Student: The target is a bacterial DinB-like domain-containing protein: MGAEEVVSSLVGFPPDDLPRRAFPGKWSAAEVVHHLADSEMISAIRLRRLIAEPRPVIHGYDQEAFATRLRYAGRDIQPALDALRSARATTVQLLRGMSEEEWSAAGWHTEIGLYTAERWLEIYAKHAHAHAEQIRWLRAALKNG

The starting minibinder is: MYTREELIDQLDEPPDERYEKIDEAIDEGGLGPEIVALFFKIMDIANNEDNFTEESEEEYDELLDELAELVEENQ

Tutor: Every structure and binding outcome here is computed, not measured.

Student: What happens if the binder changes aspartate 12 to isoleucine, tyrosine 19 to phenylalanine and isoleucine 22 to aspartate?

Tutor: It ranks far worse than the start, which remains our template. Originally, Asp12 pairs with target Arg96, Tyr19 meets target His129 and Glu133, and Ile22 touches target Trp137. Charge beside that tryptophan may be costly, but the variant has no reliable modelled placement to check.

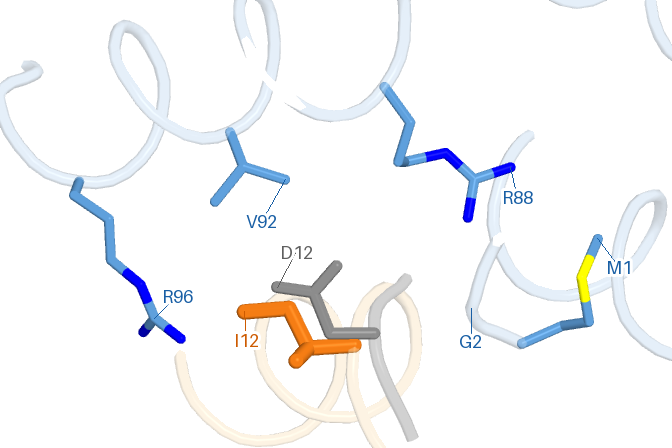
Aspartate 12 to isoleucine, old side chain gray and new orange, with target Met1 and Arg96 in blue. Each close-up shows one of several predicted models, with close polar atoms joined by dashes; the text goes by what most predictions agree on, which may be fewer bonds.

Student: What about isoleucine 26 to methionine, asparagine 47 to histidine and asparagine 51 to threonine?

Tutor: The ranking is about the same. Met26 still touches target Trp137, and position 51 stays peripheral. His47 loses hydrogen bonds to target His35, His127 and His131 but reaches target Trp27, perhaps compensating.

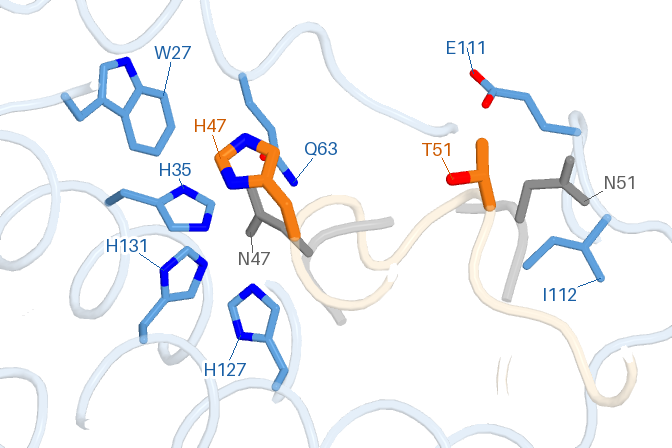
Asparagine 47 to histidine and asparagine 51 to threonine, with target Trp27, Glu111 and His131.

Student: And tyrosine 2 to phenylalanine, aspartate 12 to valine and asparagine 47 to serine?

Tutor: Together they are predicted to be harmless. Position 2 has no lasting contact either way, Val12 loses the salt bridge, and Ser47 keeps only a backbone hydrogen bond to target Gln63. The lost polar contacts seem dispensable here.

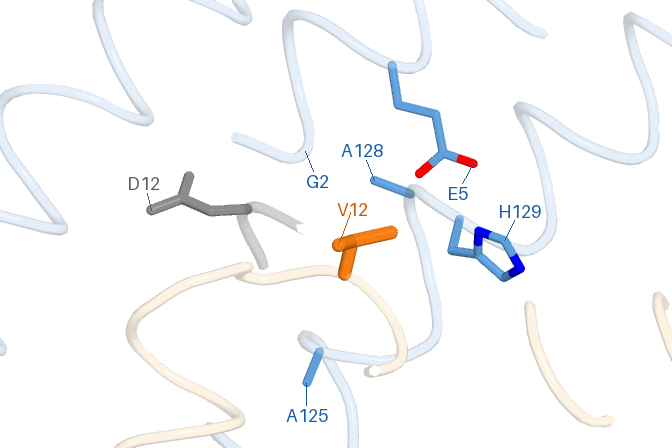
Aspartate 12 to valine near target Gly2, with the old binder overlaid on the new pose.

Student: Glutamate 49 to threonine, alone?

Tutor: It ranks level with the template. In the loop after helix 3, Glu49 hydrogen-bonds to target His35, Ser39, Tyr61, Gln63, Tyr124 and His127. Thr49 simply rests against target Ile123, Tyr124 and His127. Perhaps those bonds only just repay the cost of stripping water from a carboxylate.

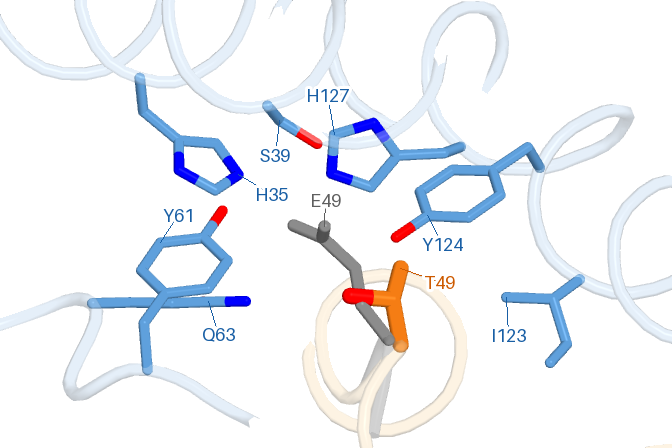
Glutamate 49 to threonine, with target His35, Tyr124 and His127.

Student: How about arginine 4 to tyrosine, leucine 11 to glutamate and phenylalanine 40 to tryptophan?

Tutor: Predicted binding is essentially unchanged, though the pose shifts. Tyr4 gives up salt bridges but retains target Trp103, Glu11 loses leucine's packing around target Val92 and Ala125, and Trp40 keeps phenylalanine's partners. The contacts don't explain why these losses are tolerated.

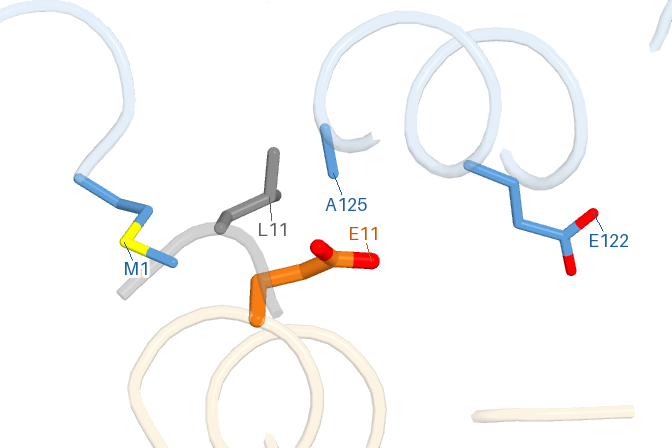
Leucine 11 to glutamate near target Glu122 and Ala125, with the old binder overlaid on the new pose.

Student: What does glutamate 49 to isoleucine do?

Tutor: It is predicted to bind better and becomes the template. Ile49 sheds the hydrogen bonds and lies against target His127, while target Trp137 exchanges binder Ile26 and Leu31 for Ile42 and Met43. Threonine loses those bonds without benefit, so greater hydrophobic bulk plausibly makes the difference.

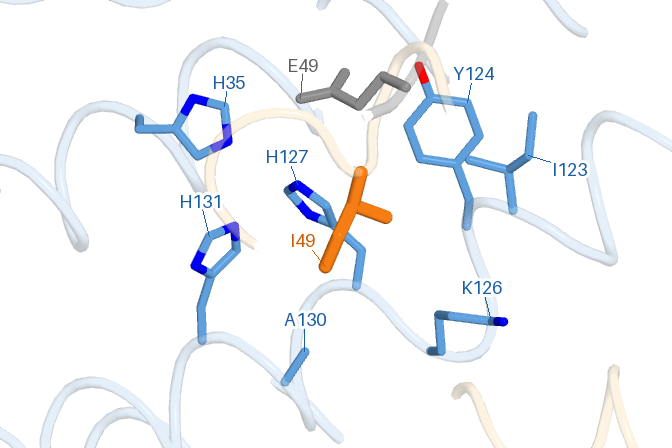
Glutamate 49 to isoleucine, with target Ile123, Lys126 and His127.

Student: Then arginine 4 to leucine, isoleucine 8 to leucine and leucine 64 to isoleucine?

Tutor: The calculation favors this variant, and all three carry forward. On helix 1, Leu4 loses salt bridges to target Glu100 and Glu118 but keeps target Trp103. Leu8 still meets target Trp103 and Leu121, and Ile64 target Trp137. Leucines may suit the nonpolar patch under helix 1, though this variant cannot apportion credit.

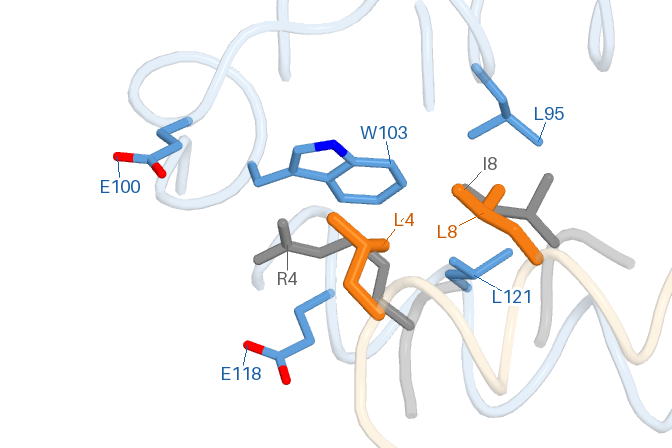
Arginine 4 to leucine and isoleucine 8 to leucine, with target Trp103 and Leu121.

Student: And leucine 31 to asparagine?

Tutor: It is strongly disfavored. Leu31, in the loop before helix 3, sits against target Ala141, whereas Asn31 only grazes target Trp137, Ala140 and Asn144. A polar amide probably covers this largely nonpolar surface poorly.

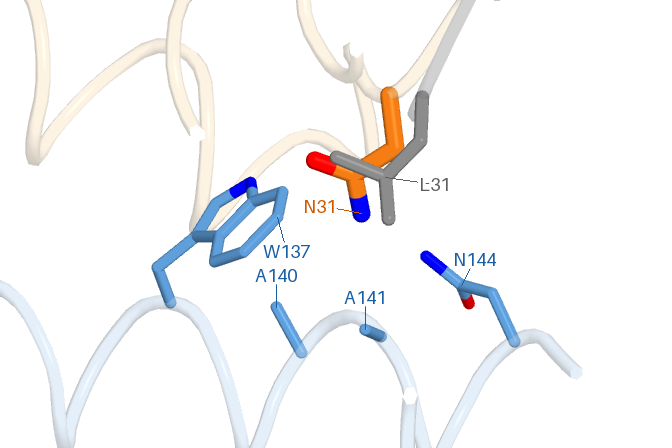
Leucine 31 to asparagine, with target Trp137, Ala140 and Ala141.

Student: What of leucine 4 to isoleucine, glutamate 13 to asparagine and asparagine 47 to phenylalanine?

Tutor: That ranks far worse. Ile4 keeps target Trp103, Asn13 loses a glancing contact, and Phe47 adds target Gln63 and Glu64 to Trp27. Binder Asp12 loses its salt bridge. A bulky ring among polar residues may be unwelcome, but the cause isn't isolated.

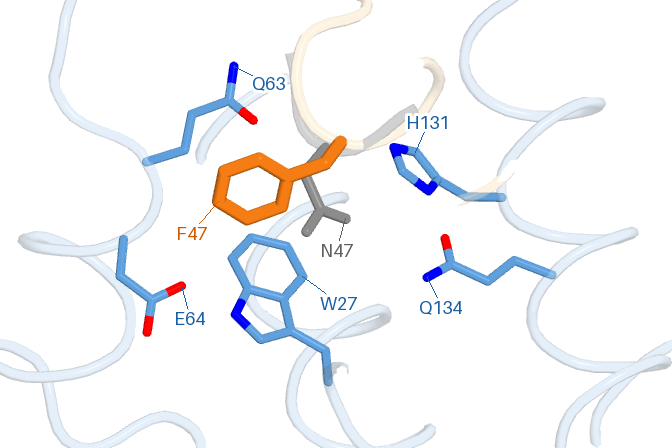
Asparagine 47 to phenylalanine, with target Trp27, Gln63 and Glu64.

Student: Proline 14 to tyrosine, leucine 31 to phenylalanine and phenylalanine 40 to leucine?

Tutor: These are predicted to be helpful and enter the template together. Pro14 only brushes target His129, while Tyr14 lies against it and target Lys126. Phe31 covers target Ala140 as well as Ala141, and Leu40 retains target Phe23 and Lys26. Binder Ile22 and Ile26 also regain target Trp137. Broader coverage by the loop rings may explain the gain.

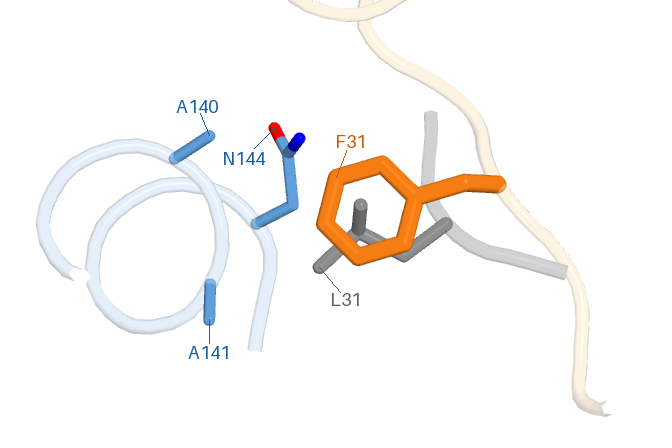
Leucine 31 to phenylalanine, with target Ala140, Ala141 and Asn144.

Student: How do glutamine 10 to methionine, leucine 11 to tyrosine and tyrosine 19 to glutamate fare?

Tutor: Predicted binding is much worse. Met10 loses a backbone hydrogen bond to target His129, and Tyr11 trades target Leu121 and Ala125 for Arg88 and Val92. Glu19 puts negative charge beside target Glu133, where tyrosine packs. Both repulsion and altered packing could contribute.

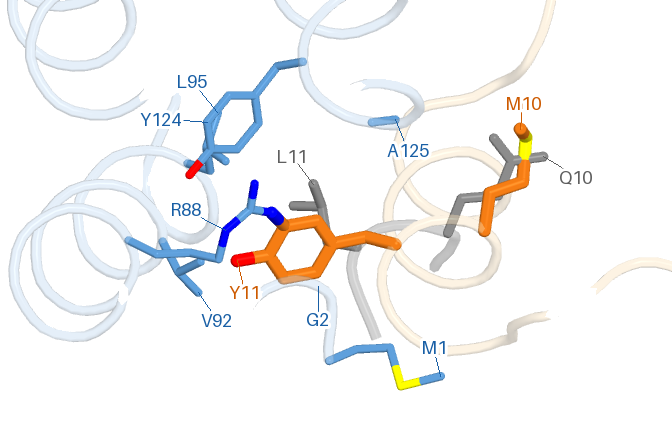
Leucine 11 to tyrosine and glutamine 10 to methionine, with target Arg88, Val92 and Tyr124.

Student: And leucine 4 to arginine, glutamate 54 to glycine and aspartate 65 to serine?

Tutor: This variant ranks worse. Arg4 restores the salt bridges to target Glu100 and Glu118. Gly54 loses a faint contact with target Arg119 and might loosen helix 4, while position 65 has no lasting partner either way.

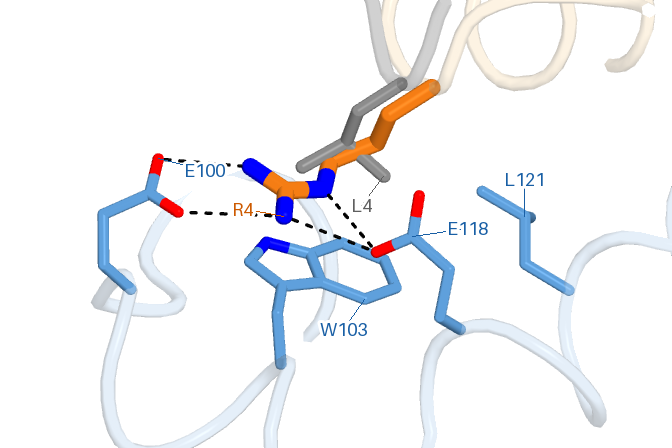
Leucine 4 to arginine, with target Glu100, Trp103 and Glu118.

Student: What about leucine 4 to arginine by itself?

Tutor: It is also disfavored, despite the same salt bridges and continued contact with target Trp103. Packing shifts elsewhere, with binder Leu11 losing target Tyr124 and binder Tyr14 losing target Lys126. This isolates a preference for leucine over arginine, perhaps because the charged pairs must compete with water.

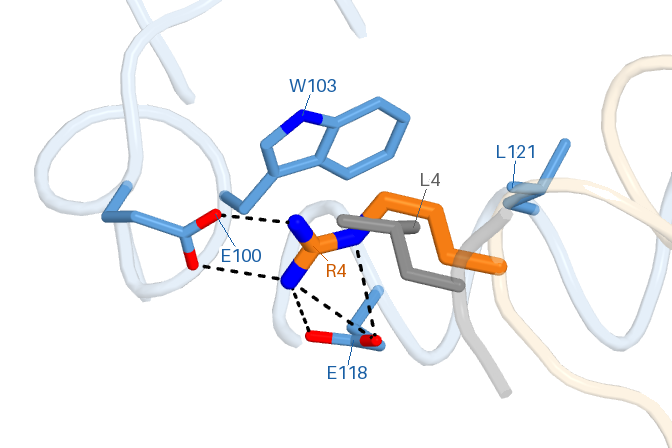
Leucine 4 to arginine alone, with target Glu100, Trp103 and Glu118.

Student: Glycine 29 to histidine, asparagine 48 to threonine and asparagine 51 to phenylalanine?

Tutor: The combination is predicted to be very harmful. Each position loses hydrogen bonding: Gly29's backbone to target Asn144, Asn48 to target Gln63, and Asn51 to target Arg46 and His109. Phe51's new contact with target Ile112 apparently cannot compensate.

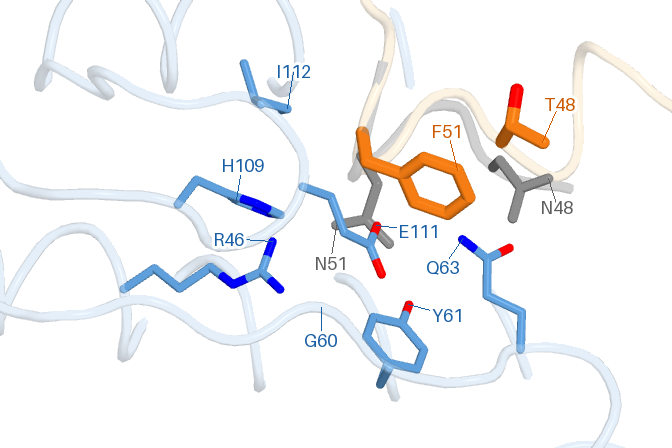
Asparagine 51 to phenylalanine and asparagine 48 to threonine, with target Arg46, Gln63 and Ile112.

Student: What follows from valine 36 to leucine, phenylalanine 39 to histidine and aspartate 61 to glutamate?

Tutor: It ranks far worse. Leu36 keeps target Phe23, His39 adds a hydrogen bond to target Trp137, and Glu61 gains a salt bridge with target Lys126. However, binder Ile22 loses that tryptophan, so a polar ring may unsettle the hydrophobic cluster.

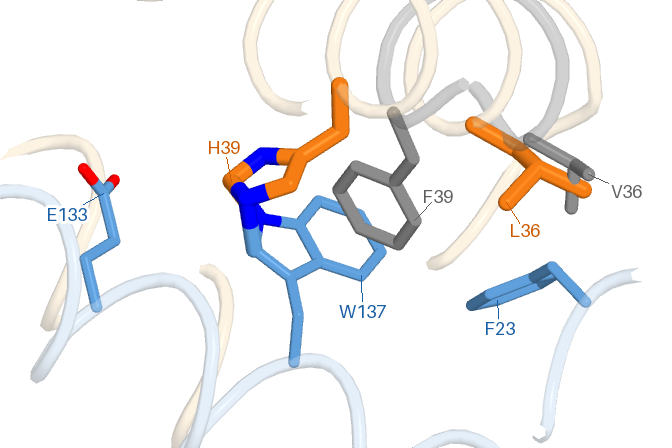
Phenylalanine 39 to histidine and valine 36 to leucine, with target Phe23 and Trp137.

Student: And leucine 11 to aspartate, aspartate 12 to phenylalanine and asparagine 47 to aspartate?

Tutor: The calculation strongly disfavors them. Asp11 abandons target Leu121, Tyr124 and Ala125 for Met1, Phe12 cannot pair with target Arg96, and Asp47 keeps target Trp27. Lost helix 1 packing may matter, although an earlier template tolerates a variant containing Glu11.

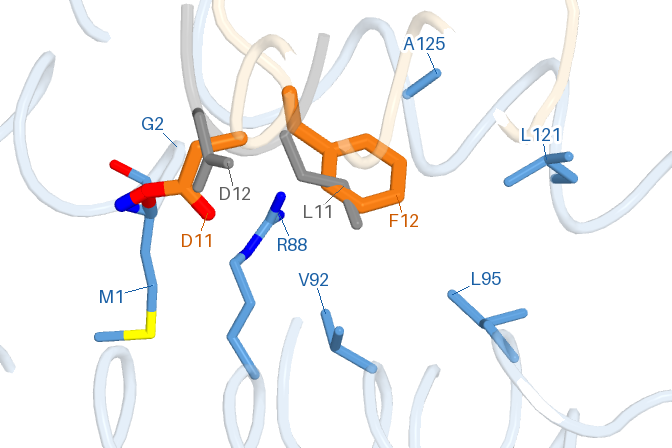
Leucine 11 to aspartate and aspartate 12 to phenylalanine near target Met1 and Leu121, with the old binder overlaid on the new pose.

Student: Glutamate 13 to alanine, phenylalanine 39 to methionine and leucine 67 to tryptophan?

Tutor: This is predicted to bind far worse, with no trustworthy arrangement of the complex. In the template, Glu13 is marginal, while Phe39 and Leu67 both touch target Trp137. Reshaping both could spoil that fit, but this is conjecture.

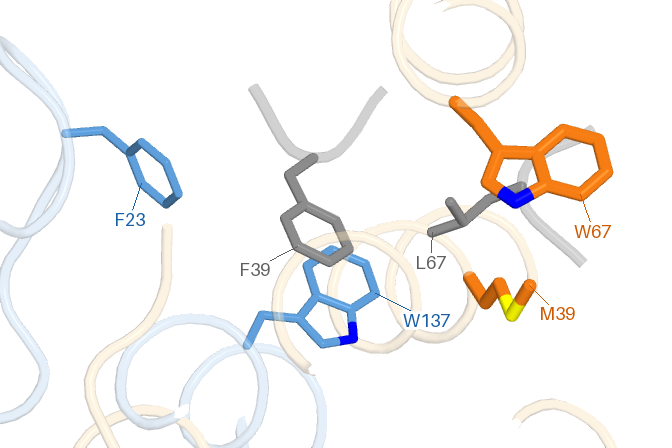
Leucine 67 to tryptophan and phenylalanine 39 to methionine, overlaid on the template's pose, with target Phe23 and Trp137.

Student: How about leucine 4 to threonine, aspartate 50 to glutamate and glutamate 57 to lysine?

Tutor: They rank much worse. Thr4 retains target Trp103, but the longer Glu50 keeps only target Tyr61, losing hydrogen bonds to Ser39, Arg46 and Gln63. Lys57 forfeits salt bridges with target Arg119 and Lys126 and sits near that arginine. Both reach and charge may be mismatched.

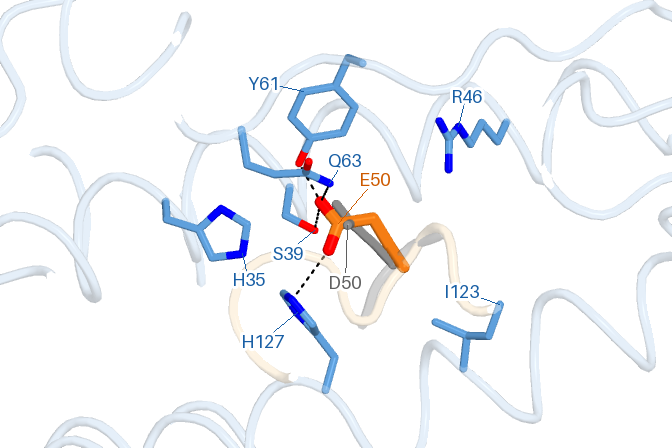
Aspartate 50 to glutamate, with target Ser39, Arg46, Tyr61 and Gln63.

Student: And aspartate 12 to glutamate, aspartate 44 to arginine and phenylalanine 52 to leucine?

Tutor: That variant is heavily disfavored. Glu12 preserves the pairing with target Arg96, and Leu52 the backbone hydrogen bond to target Arg119. Arg44 loses aspartate's salt bridge to target Lys126, making charge reversal a plausible but unproven cause.

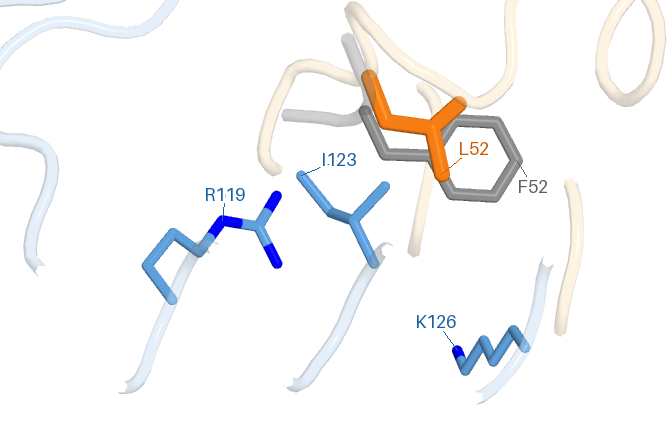
Phenylalanine 52 to leucine, with target Arg119, Ile123 and Lys126.

Student: Which design ranks best overall?

Tutor: The template carrying Leu4, Leu8, Tyr14, Phe31, Leu40, Ile49 and Ile64, which is predicted to bind far better than the start: MYTLEELLDQLDEYPDERYEKIDEAIDEGGFGPEIVALFLKIMDIANNIDNFTEESEEEYDELIDELAELVEENQ

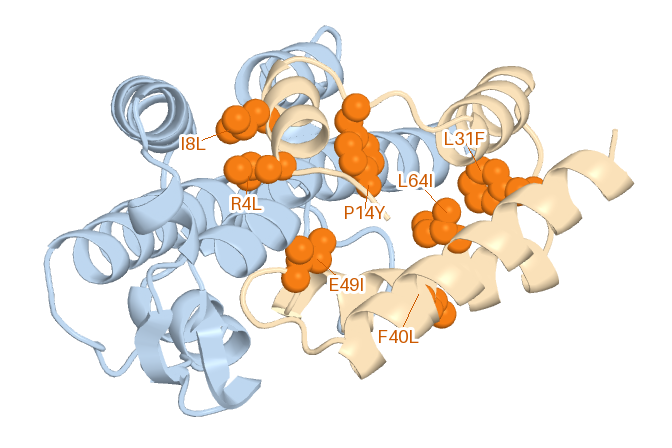
The final complex, target pale blue and binder pale orange, with side chains that differ from the start as orange spheres.

Student: So what does this target want from a binder?

Tutor: The predictions favor broad hydrophobic coverage. Binder leucines 4, 7, 8 and 11 cover the region around target Trp103 and Leu121. Binder Ile22, Ile26, Phe39, Ile42, Met43, Ile64 and Leu67 surround target Trp137, while Val36 and Leu40 meet target Phe23 and Tyr14 meets target His129. Single substitutions give the clearest support for nonpolar side chains at binder positions 4, 31 and 49, even when salt bridges or hydrogen bonds are sacrificed.

With less certainty, since the substitutions come in groups, the predictions favor keeping binder Asn48, Asp50 and Asn51 for hydrogen bonds around target Arg46 and Gln63, and acidic residues at binder positions 44 and 57 facing positive charges. They argue against reversing those charges, placing an acid beside target Glu133, or bringing polar side chains into the cluster around target Trp137 and Ala141.